The starting design is a nanobody set against a mostly loop-built surface of a DUF2442 domain-containing protein from Actinomycetota.

Target sequence: MRSTPLLVSATPTEGYGVHVVFEDGTAGDVDLSYLPDRGGVFAPLQDEEYFGRLRADAEAGTIVWPNDADIAPETLYAHARGRQAATA

Starting nanobody: QVQLVESGGRLVQTGGSLRLSCAASGDTLSIARMGWFRQAPGKEREFVAAIRWFSGRTYYADSVAGRFTISRDNAKNTVALQMNSLKPEDTAIYYCAAKVARPDGSSYDYWGQGTQVTVSS

Modelled complex:
Amino acid sequence: MRSTPLLVSATPTEGYGVHVVFEDGTAGDVDLSYLPDRGGVFAPLQDEEYFGRLRADAEAGTIVWPNDADIAPETLYAHARGRQAATA
Amino acid sequence: QVQLVESGGRLVQTGGSLRLSCAASGDTLSIARMGWFRQAPGKEREFVAAIRWFSGRTYYADSVAGRFTISRDNAKNTVALQMNSLKPEDTAIYYCAAKVARPDGSSYDYWGQGTQVTVSS
């Protein structure tokens, strides 16, 4: 939101992995396997097909699932940045 | 089965400030967004502000942007509306609402009883 670049795309990879790309060119694979265990709005994510229905939502500025659940874009960016730095 | 209780509404003078609070209880893990709506006498209920529970993304009606700030306290399942630079046009009953998740969407299914805000000249 404030200092975090906008999320441009989010593509499911394998399992609970997602490839994310931000407007500043930062990109990486993030592991969201911790989300289903949080329950509540994230409980449906125990179904990997449901998990894969995520999208990069321009209005929300982050990943959103069909039930309107989302996650902090700062979390995605930090993980993507750490992985990009590691591979550089 | 979410219960919402608003507090903080009162009489204030034009230019003043007021903080509303909304406490959520019950099945709060199902909440995707919390919002504030208001209804003035003789008018339809209108959107004021909302916050996405997990990302913190905020939304404001044009009429309040820059004057009102919505915030959340996840640990206490509460949402607040800080209202600054109040005008007589802000006089209304303010309602807290919870937008709860469904498999294929979400809807504002739960509403508080409302709290009266009156802004005098």
């Amino acid at each position: 939101m404030r200092s975090t670049p906008l999320l441009v795309s989010a593509t499911p990879t394998e399992g609970y992995g997602v490839h994310v790309v931000f407007e500043d060119g930062t990109a990486g694979d993030v592991d969201l396997s911790y989300l289903p265990d949080r329950g509540g709005v994230f409980a449906p994510l125990q179904d990997e097909e449901y998990f894969g229905r995520l999208r990069a939502d321009a209005e929300a500025g982050t990943i959103v699932w069909p039930n309107d659940a989302d996650i902090a874009p700062e979390t995605l960016y930090a993980h993507a940045r750490g992985r990009q730095a590691a591979t550089a | 089965q979410v219960q919402l209780v608003e507090s903080g509404g009162r009489l204030v003078q034009t230019g003043g400030s007021l903080r509303l609070s909304c406490a959520a209880s019950g099945d709060t893990l199902s909440i995707a967004r919390m919002g504030w709506f208001r209804q003035a006498p003789g008018k339809e209920r209108e959107f004021v502000a909302a916050i996405r529970w997990f990302s913190g993304r905020t939304y404001y009606a044009d009429s309040v942007a820059g004057r009102f700030t919505i915030s959340r306290d996840n640990a206490k399942n509460t949402v607040a509306l800080q209202m600054n630079s109040l005008k007589p046009e802000d006089t209304a009953i303010y309602y807290c609402a919870a937008k709860v998740a469904r498999p294929d969407g979400s809807s504002y299914d739960y509403w508080g009883q409302g709290t009266q805000v009156t802004v005098s000249s």

All structures and outcomes here are computed, with no experiment behind them. Numbering runs sequentially along each chain, without an antibody scheme.

In CDR1, Leu29 makes a backbone hydrogen bond with target Val41, while Ala32 and Arg33 meet target Asp68. In CDR2, Arg52 spans target Asp68 and Asp70, Phe54 rests on target Val41 and Phe42, Ser55 bonds to target Asp70, and Arg57 and Tyr59 reach target Glu59. CDR3 runs along target Pro66 to Asp68 and extends to target Tyr50 and Arg53. This design is the first running best.

## Design 1: Arg102Trp/Asp104Glu

The Arg102Trp/Asp104Glu mutant looks like a large step backward in predicted binding. Binder Arg102 only grazes target Asn67, whereas binder Asp104 forms a salt bridge with target Arg53. The variant cannot be placed reliably, so there are no new contacts to show which change is responsible.

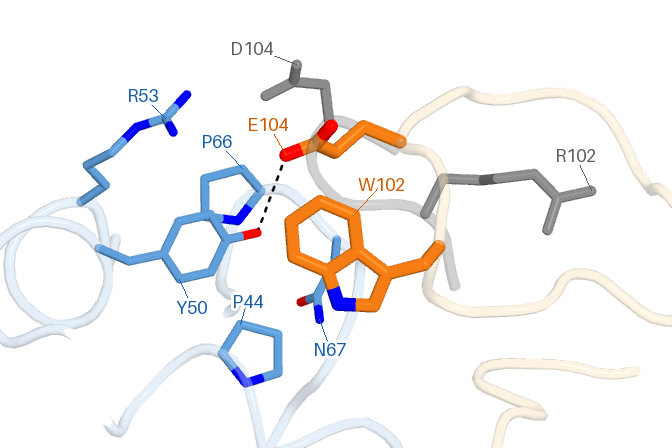
Arg102Trp/Asp104Glu near target Tyr50, Arg53 and Asn67, with old side chains gray, new ones orange and target residues blue. Only one of the repeated predictions is pictured each time, with dashes for its possible hydrogen bonds; some don't hold up in repeat predictions, and the text doesn't count them.

## Design 2: Arg33Lys

The predicted consequence of Arg33Lys is greatly weakened binding. Binder Arg33 forms a salt bridge with target Asp68, and with lysine no dependable pose emerges. The charge is unchanged, which suggests that the reach or flat hydrogen-bonding head of arginine matters.

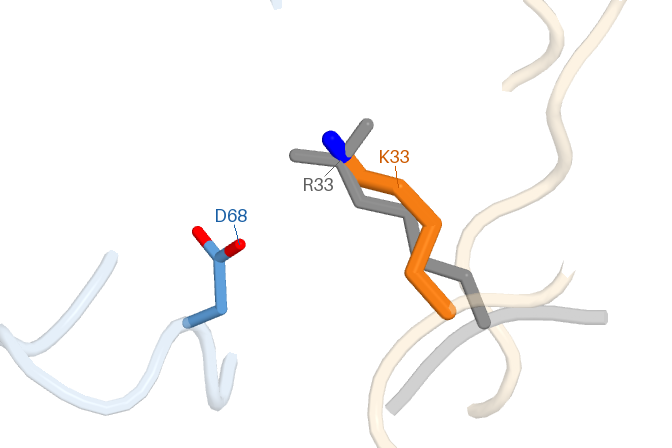
Arg33Lys beside target Asp68.

## Design 3: Arg52Val

For modelled complex formation, Arg52Val is a large loss. Binder Arg52 pairs with target Asp68 and Asp70, bonds to the Asp68 backbone and lies against target Ala60. A short, uncharged valine cannot replace those polar links, which probably explains why the variant finds no convincing position.

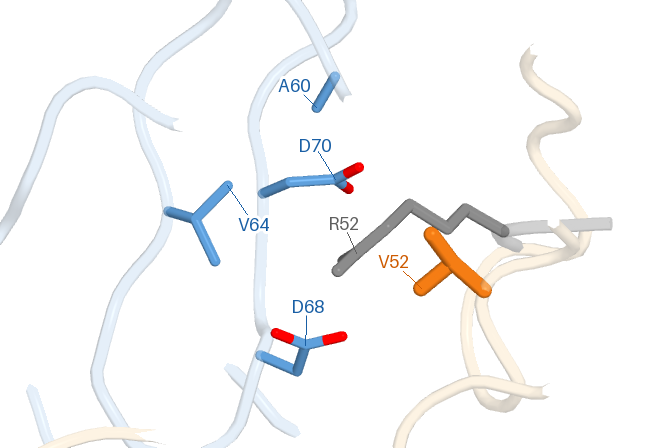
Arg52Val among target Ala60, Val64, Asp68 and Asp70.

## Design 4: Ser55Tyr/Pro103Gln

The computed effect of Ser55Tyr/Pro103Gln on binding is strongly unfavorable. Binder Ser55 hydrogen-bonds to target Asp70, and the backbone of binder Pro103 to target Tyr50. The new pose is uncertain. Tyrosine may crowd CDR2, or losing proline may loosen CDR3.

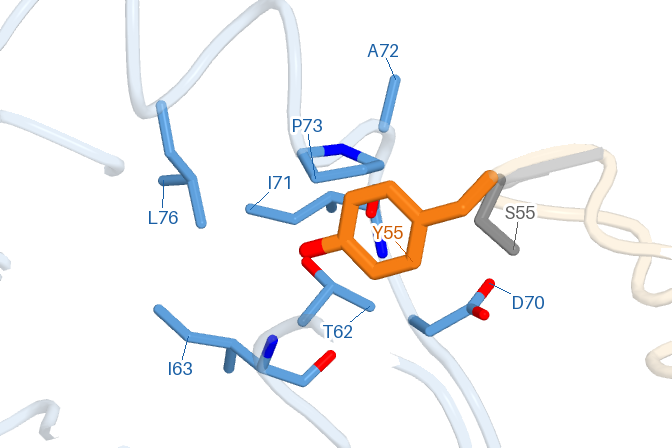
Ser55Tyr laid onto the earlier pose, near target Asp70, Ile71 and Ala72.

## Design 5: Arg33Lys/Tyr59Phe

Arg33Lys/Tyr59Phe looks like a major setback for predicted binding. It alters the arginine paired with target Asp68 and the ring resting on target Glu59, leaving no trustworthy pose. Arg33Lys does that alone, so little can be learned about Tyr59Phe.

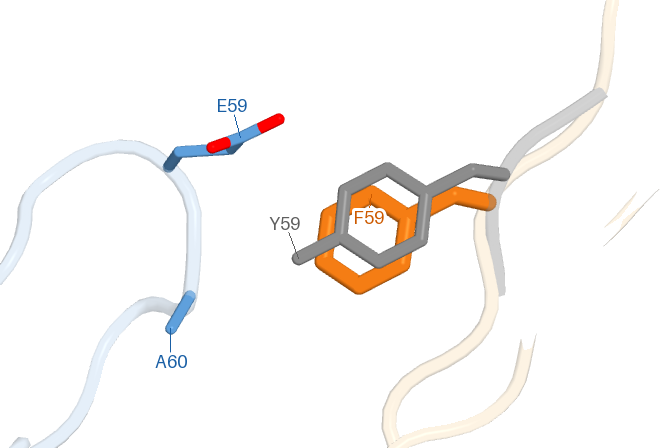
Tyr59Phe beside target Glu59 and Ala60.

## Design 6: Leu29Phe/Arg102Thr

Leu29Phe/Arg102Thr is expected to weaken binding sharply. Binder Leu29 bonds to target Val41 through its backbone, and binder Arg102 merely brushes target Asn67. Neither side chain has an obvious interface role, so the contacts do not explain why the variant lacks a reliable pose.

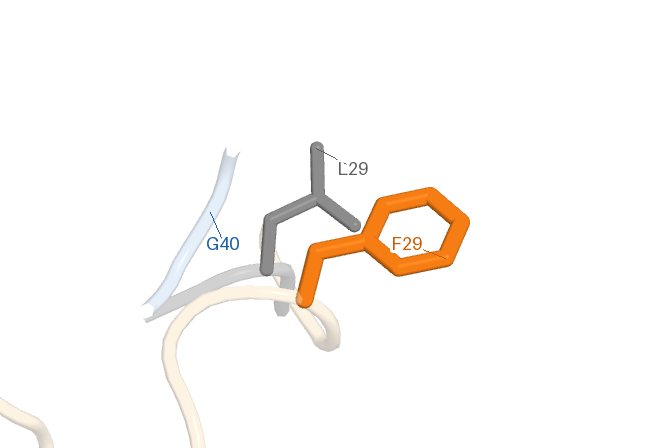
Leu29Phe near target Gly40.

## Design 7: Ser55Tyr/Gly105Trp

Ser55Tyr/Gly105Trp brings a large loss in modelled complex formation. Binder Ser55 bonds to target Asp70, and binder Gly105 bonds backbone to backbone with target Pro66. The variant has no clear placement. Such close approaches plausibly leave little room for aromatic rings, though either change could be responsible.

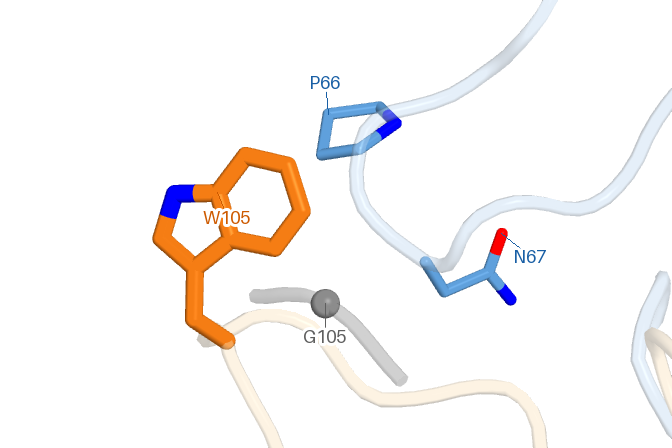
Gly105Trp laid onto the earlier pose, beside target Pro66 and Asn67.

## Design 8: Ala32Leu

The predicted effect of Ala32Leu on binding is unfavorable. Alanine touches target Asp68, and leucine also reaches target Val41 and Ala69, while binder Arg57 settles against target Glu59. However, binder Ala101 leaves target Asn67, and binder Pro103 and Gly105 lose their backbone bonds to target Tyr50 and Pro66. Extra bulk in CDR1 seems to unseat CDR3.

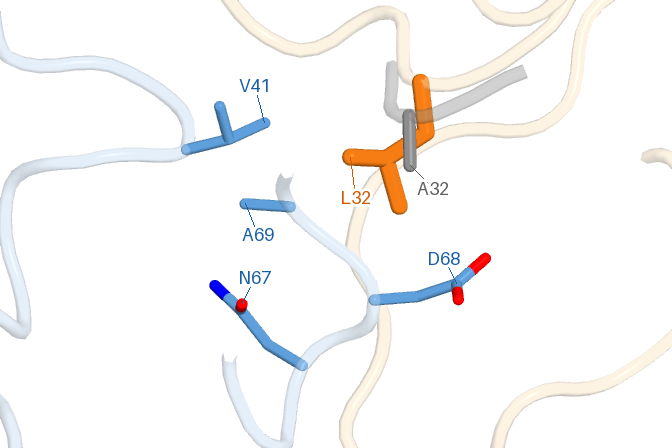
Ala32Leu among target Val41, Asn67, Asp68 and Ala69.

## Design 9: Ser30Asn

The Ser30Asn mutant looks like an improvement in predicted binding. Binder Ser30 hardly reaches target Val41, whereas asparagine lies against target Gly40. A slightly longer polar side chain may suit the exposed backbone of a glycine, and no contact is lost elsewhere. This becomes the running best.

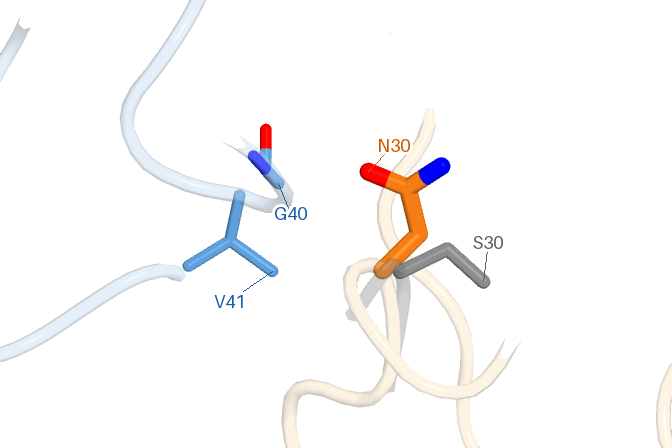
Ser30Asn beside target Gly40 and Val41.

## Design 10: Ile31Phe/Ala101Pro

The computed consequence of Ile31Phe/Ala101Pro is much weaker binding. Binder position 31 still only skims target Val41, and proline keeps alanine's contacts with target Val41 and Asn67. Binder Ser55 loses its backbone bond to target Asp70, but that hardly explains so large a drop.

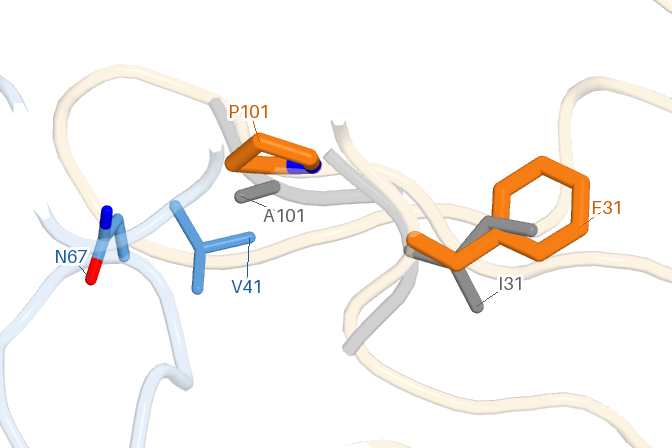
Ile31Phe/Ala101Pro near target Val41 and Asn67.

## Design 11: Phe54Ile/Ala101Met

With Phe54Ile/Ala101Met, modelled complex formation suffers a heavy loss. Binder Phe54 covers hydrophobic target Val41 and Phe42, and binder Ala101 fits against target Val41 and Asn67. No dependable pose remains. Isoleucine may cover the patch less well than a ring, or methionine may be too long.

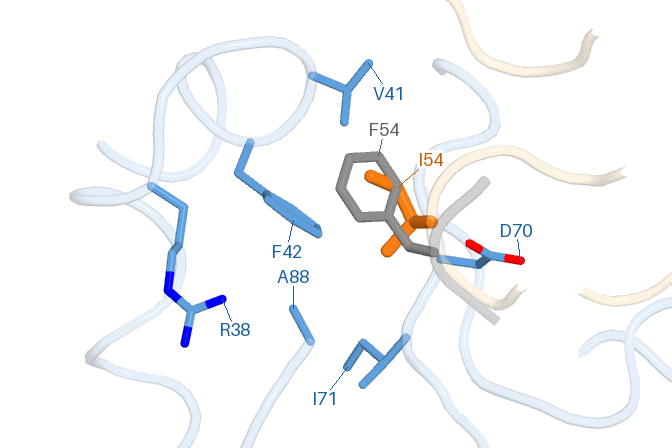
Phe54Ile near target Val41, Phe42, Asp70 and Ile71.

## Design 12: Ala32Gln/Arg52Ser

The expected effect of Ala32Gln/Arg52Ser on binding is highly unfavorable. Both original residues touch target Asp68, and serine cannot reproduce arginine's salt bridges to it and target Asp70. The pose is unresolved, as with Arg52Val, so losing the arginine may be enough.

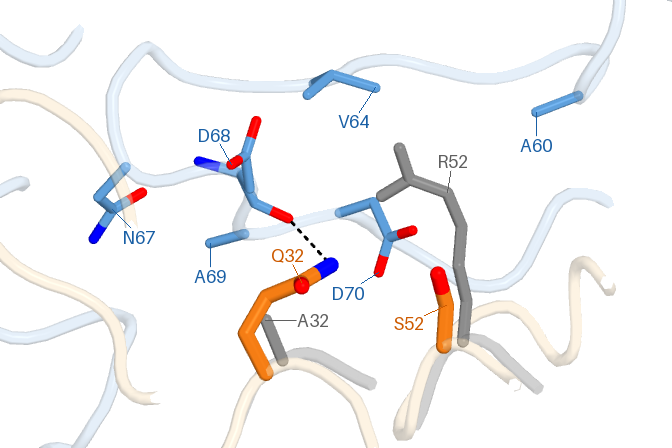
Ala32Gln/Arg52Ser around target Ala60, Asp68 and Asp70.

## Design 13: Gly105Ile/Ser106Tyr

Gly105Ile/Ser106Tyr looks like a long step backward for predicted binding. Binder Gly105 and Ser106 hydrogen-bond to target Pro66 and Asp68 respectively, but neither replacement keeps a consistent contact. CDR3 also releases target Tyr50 and Arg53. The loop appears to shift, and new links from binder Lys99 to target Asp68 and binder Arg102 to target Asn67 do not compensate.

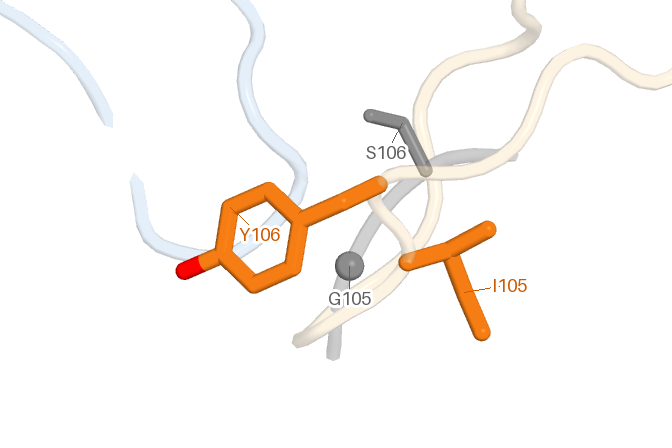
Gly105Ile/Ser106Tyr, with the old binder laid onto the new pose.

## Design 14: Ile31Phe/Arg52Trp

Ile31Phe/Arg52Trp is predicted to weaken binding severely. Binder Ile31 scarcely meets target Val41, while binder Arg52 engages target Asp68 and Asp70. The variant cannot be positioned with confidence. Tryptophan offers bulk without charge and is the likelier cause, though Ile31Phe may contribute.

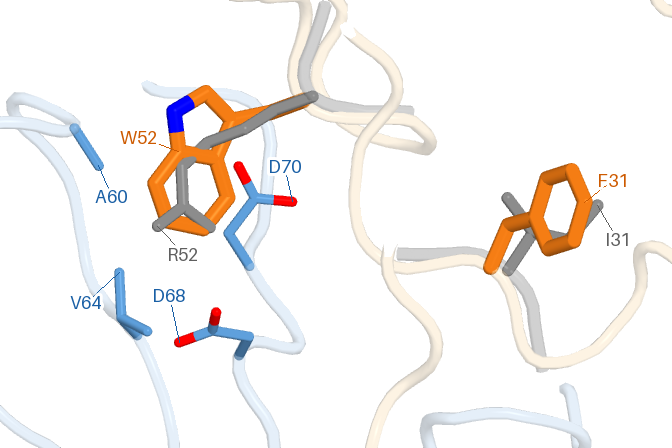
Ile31Phe/Arg52Trp with target Ala60, Val64, Asp68 and Asp70.

## Design 15: Lys99Arg/Arg102Lys

For modelled complex formation, Lys99Arg/Arg102Lys is a gain. Binder Lys99 only grazes target Asp68, but arginine forms a salt bridge with it. Binder position 102 stays marginal, brushing target Tyr50, Asn67 and now Pro66. The new bridge is a plausible reason, although neither change is tested alone. Both join Ser30Asn in the running best.

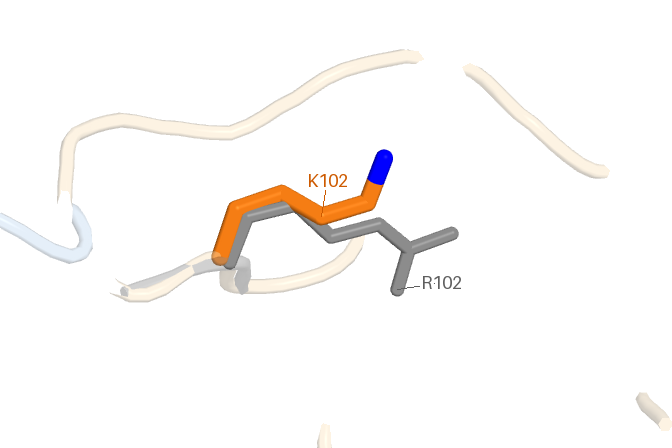
Close-up of the binder's Arg102Lys change.

## Design 16: Gly105Leu

The computed effect of Gly105Leu on binding is strongly unfavorable. Leucine leans on target Asp68, but glycine's backbone bond to target Pro66 disappears. Binder Pro103, Asp104 and Ser106 lose their polar links to target Tyr50, Arg53 and Asp68, while binder Lys102 gains a backbone bond to target Asn67. The resemblance to Gly105Ile/Ser106Tyr suggests that CDR3 needs glycine's small size or backbone freedom here.

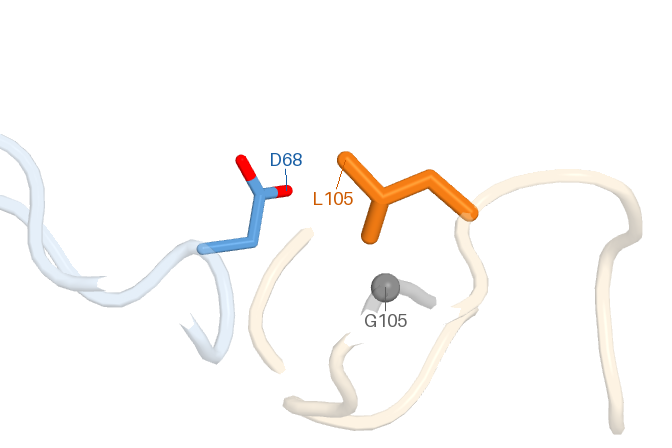
Gly105Leu near target Asp68, with the old binder laid onto the new pose.

## Design 17: Ser55Gly/Arg57His

The Ser55Gly/Arg57His mutant looks like a step forward in predicted binding. Glycine gives up serine's side-chain bond to target Asp70 but keeps the backbone one. Histidine retains arginine's bond to the target Glu59 backbone and its contact with target Ala60, and now also rests against Glu59. Binder Arg52 trades contact with target Ala60 for Val64. Together, the more compact residues may let CDR2 fit more closely, and both are carried into the running best.

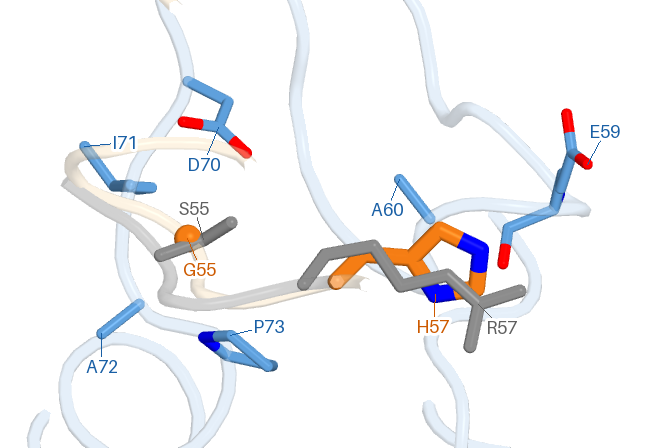
Ser55Gly/Arg57His near target Glu59, Ala60 and Asp70.

## Design 18: Gly55Trp/Pro103Trp

The expected consequence of Gly55Trp/Pro103Trp is far weaker binding. Binder Gly55 and Pro103 use their backbones to bond with target Asp70 and Tyr50, and the variant has no credible pose. Large rings could obstruct either approach.

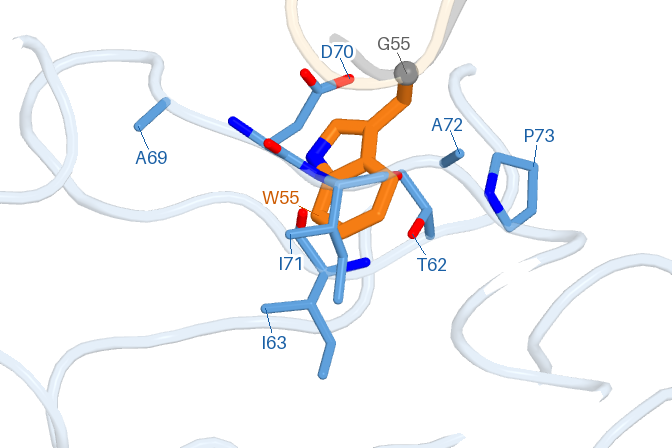
Gly55Trp laid onto the earlier pose, near target Asp70, Ile71 and Ala72.

## Design 19: Ala32Arg/Arg33Lys

Ala32Arg/Arg33Lys means a large loss for modelled complex formation. Binder Ala32 and Arg33 both meet target Asp68, and changing them leaves no reliable pose. A neighboring arginine evidently does not rescue Arg33Lys, despite adding positive charge near an acidic residue.

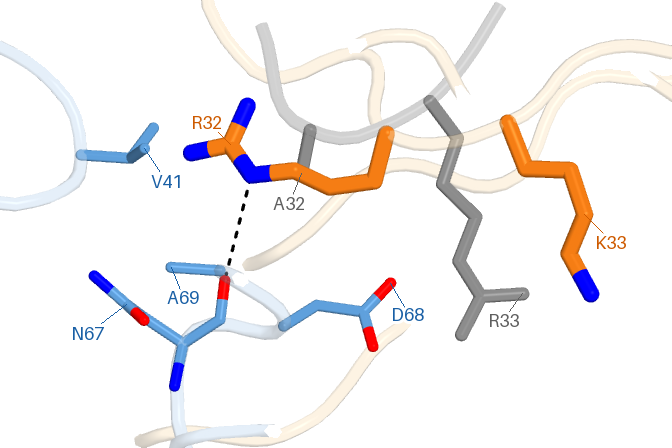
Ala32Arg/Arg33Lys near target Val41, Asn67, Asp68 and Ala69.

## The overall best design

Design 17, carrying Ser30Asn/Ser55Gly/Arg57His/Lys99Arg/Arg102Lys, is the overall best. Its interface is confidently modelled, and its predicted binding is far better than that of the start.

Final nanobody: QVQLVESGGRLVQTGGSLRLSCAASGDTLNIARMGWFRQAPGKEREFVAAIRWFGGHTYYADSVAGRFTISRDNAKNTVALQMNSLKPEDTAIYYCAARVAKPDGSSYDYWGQGTQVTVSS

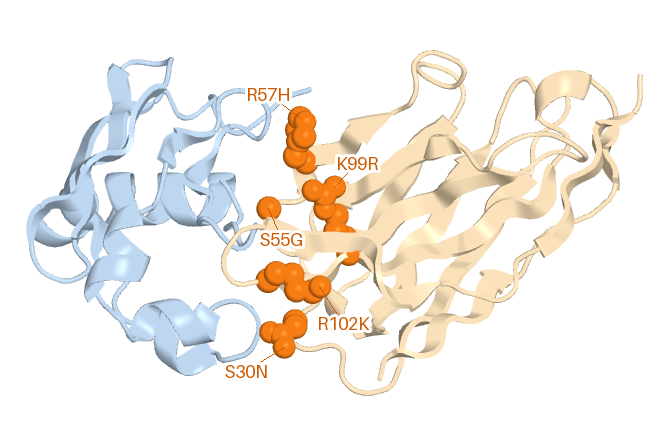
The final complex, with the target pale blue, the binder pale orange and side chains that differ from the start as orange spheres.

## What this target wants

The predictions favor arginines around the target's acidic loop: binder Arg33 and Arg99 on target Asp68, and binder Arg52 across target Asp68 and Asp70. Lysine is no substitute at 33, and every design that replaces Arg52 fares far worse.

They also favor small residues where the binder approaches closely. Gly105 and Ala32 have the clearest support, since leucine at either costs CDR3 its bonds to target Tyr50 and Pro66. Binder position 55 works with serine or glycine, the latter tested alongside His57, and asparagine improves on serine at 30.

The best model also keeps binder Phe54 on target Val41 and Phe42, Ala101 on target Val41 and Asn67, Pro103 at target Tyr50, Asp104 at target Arg53 and Ser106 at target Asp68. These binder positions are changed only in pairs, so their individual needs are less certain.

The predictions argue against removing the interface arginines or adding bulk at binder positions 32, 105 and probably 55. New packing is a poor trade when it costs CDR3 its existing hydrogen bonds.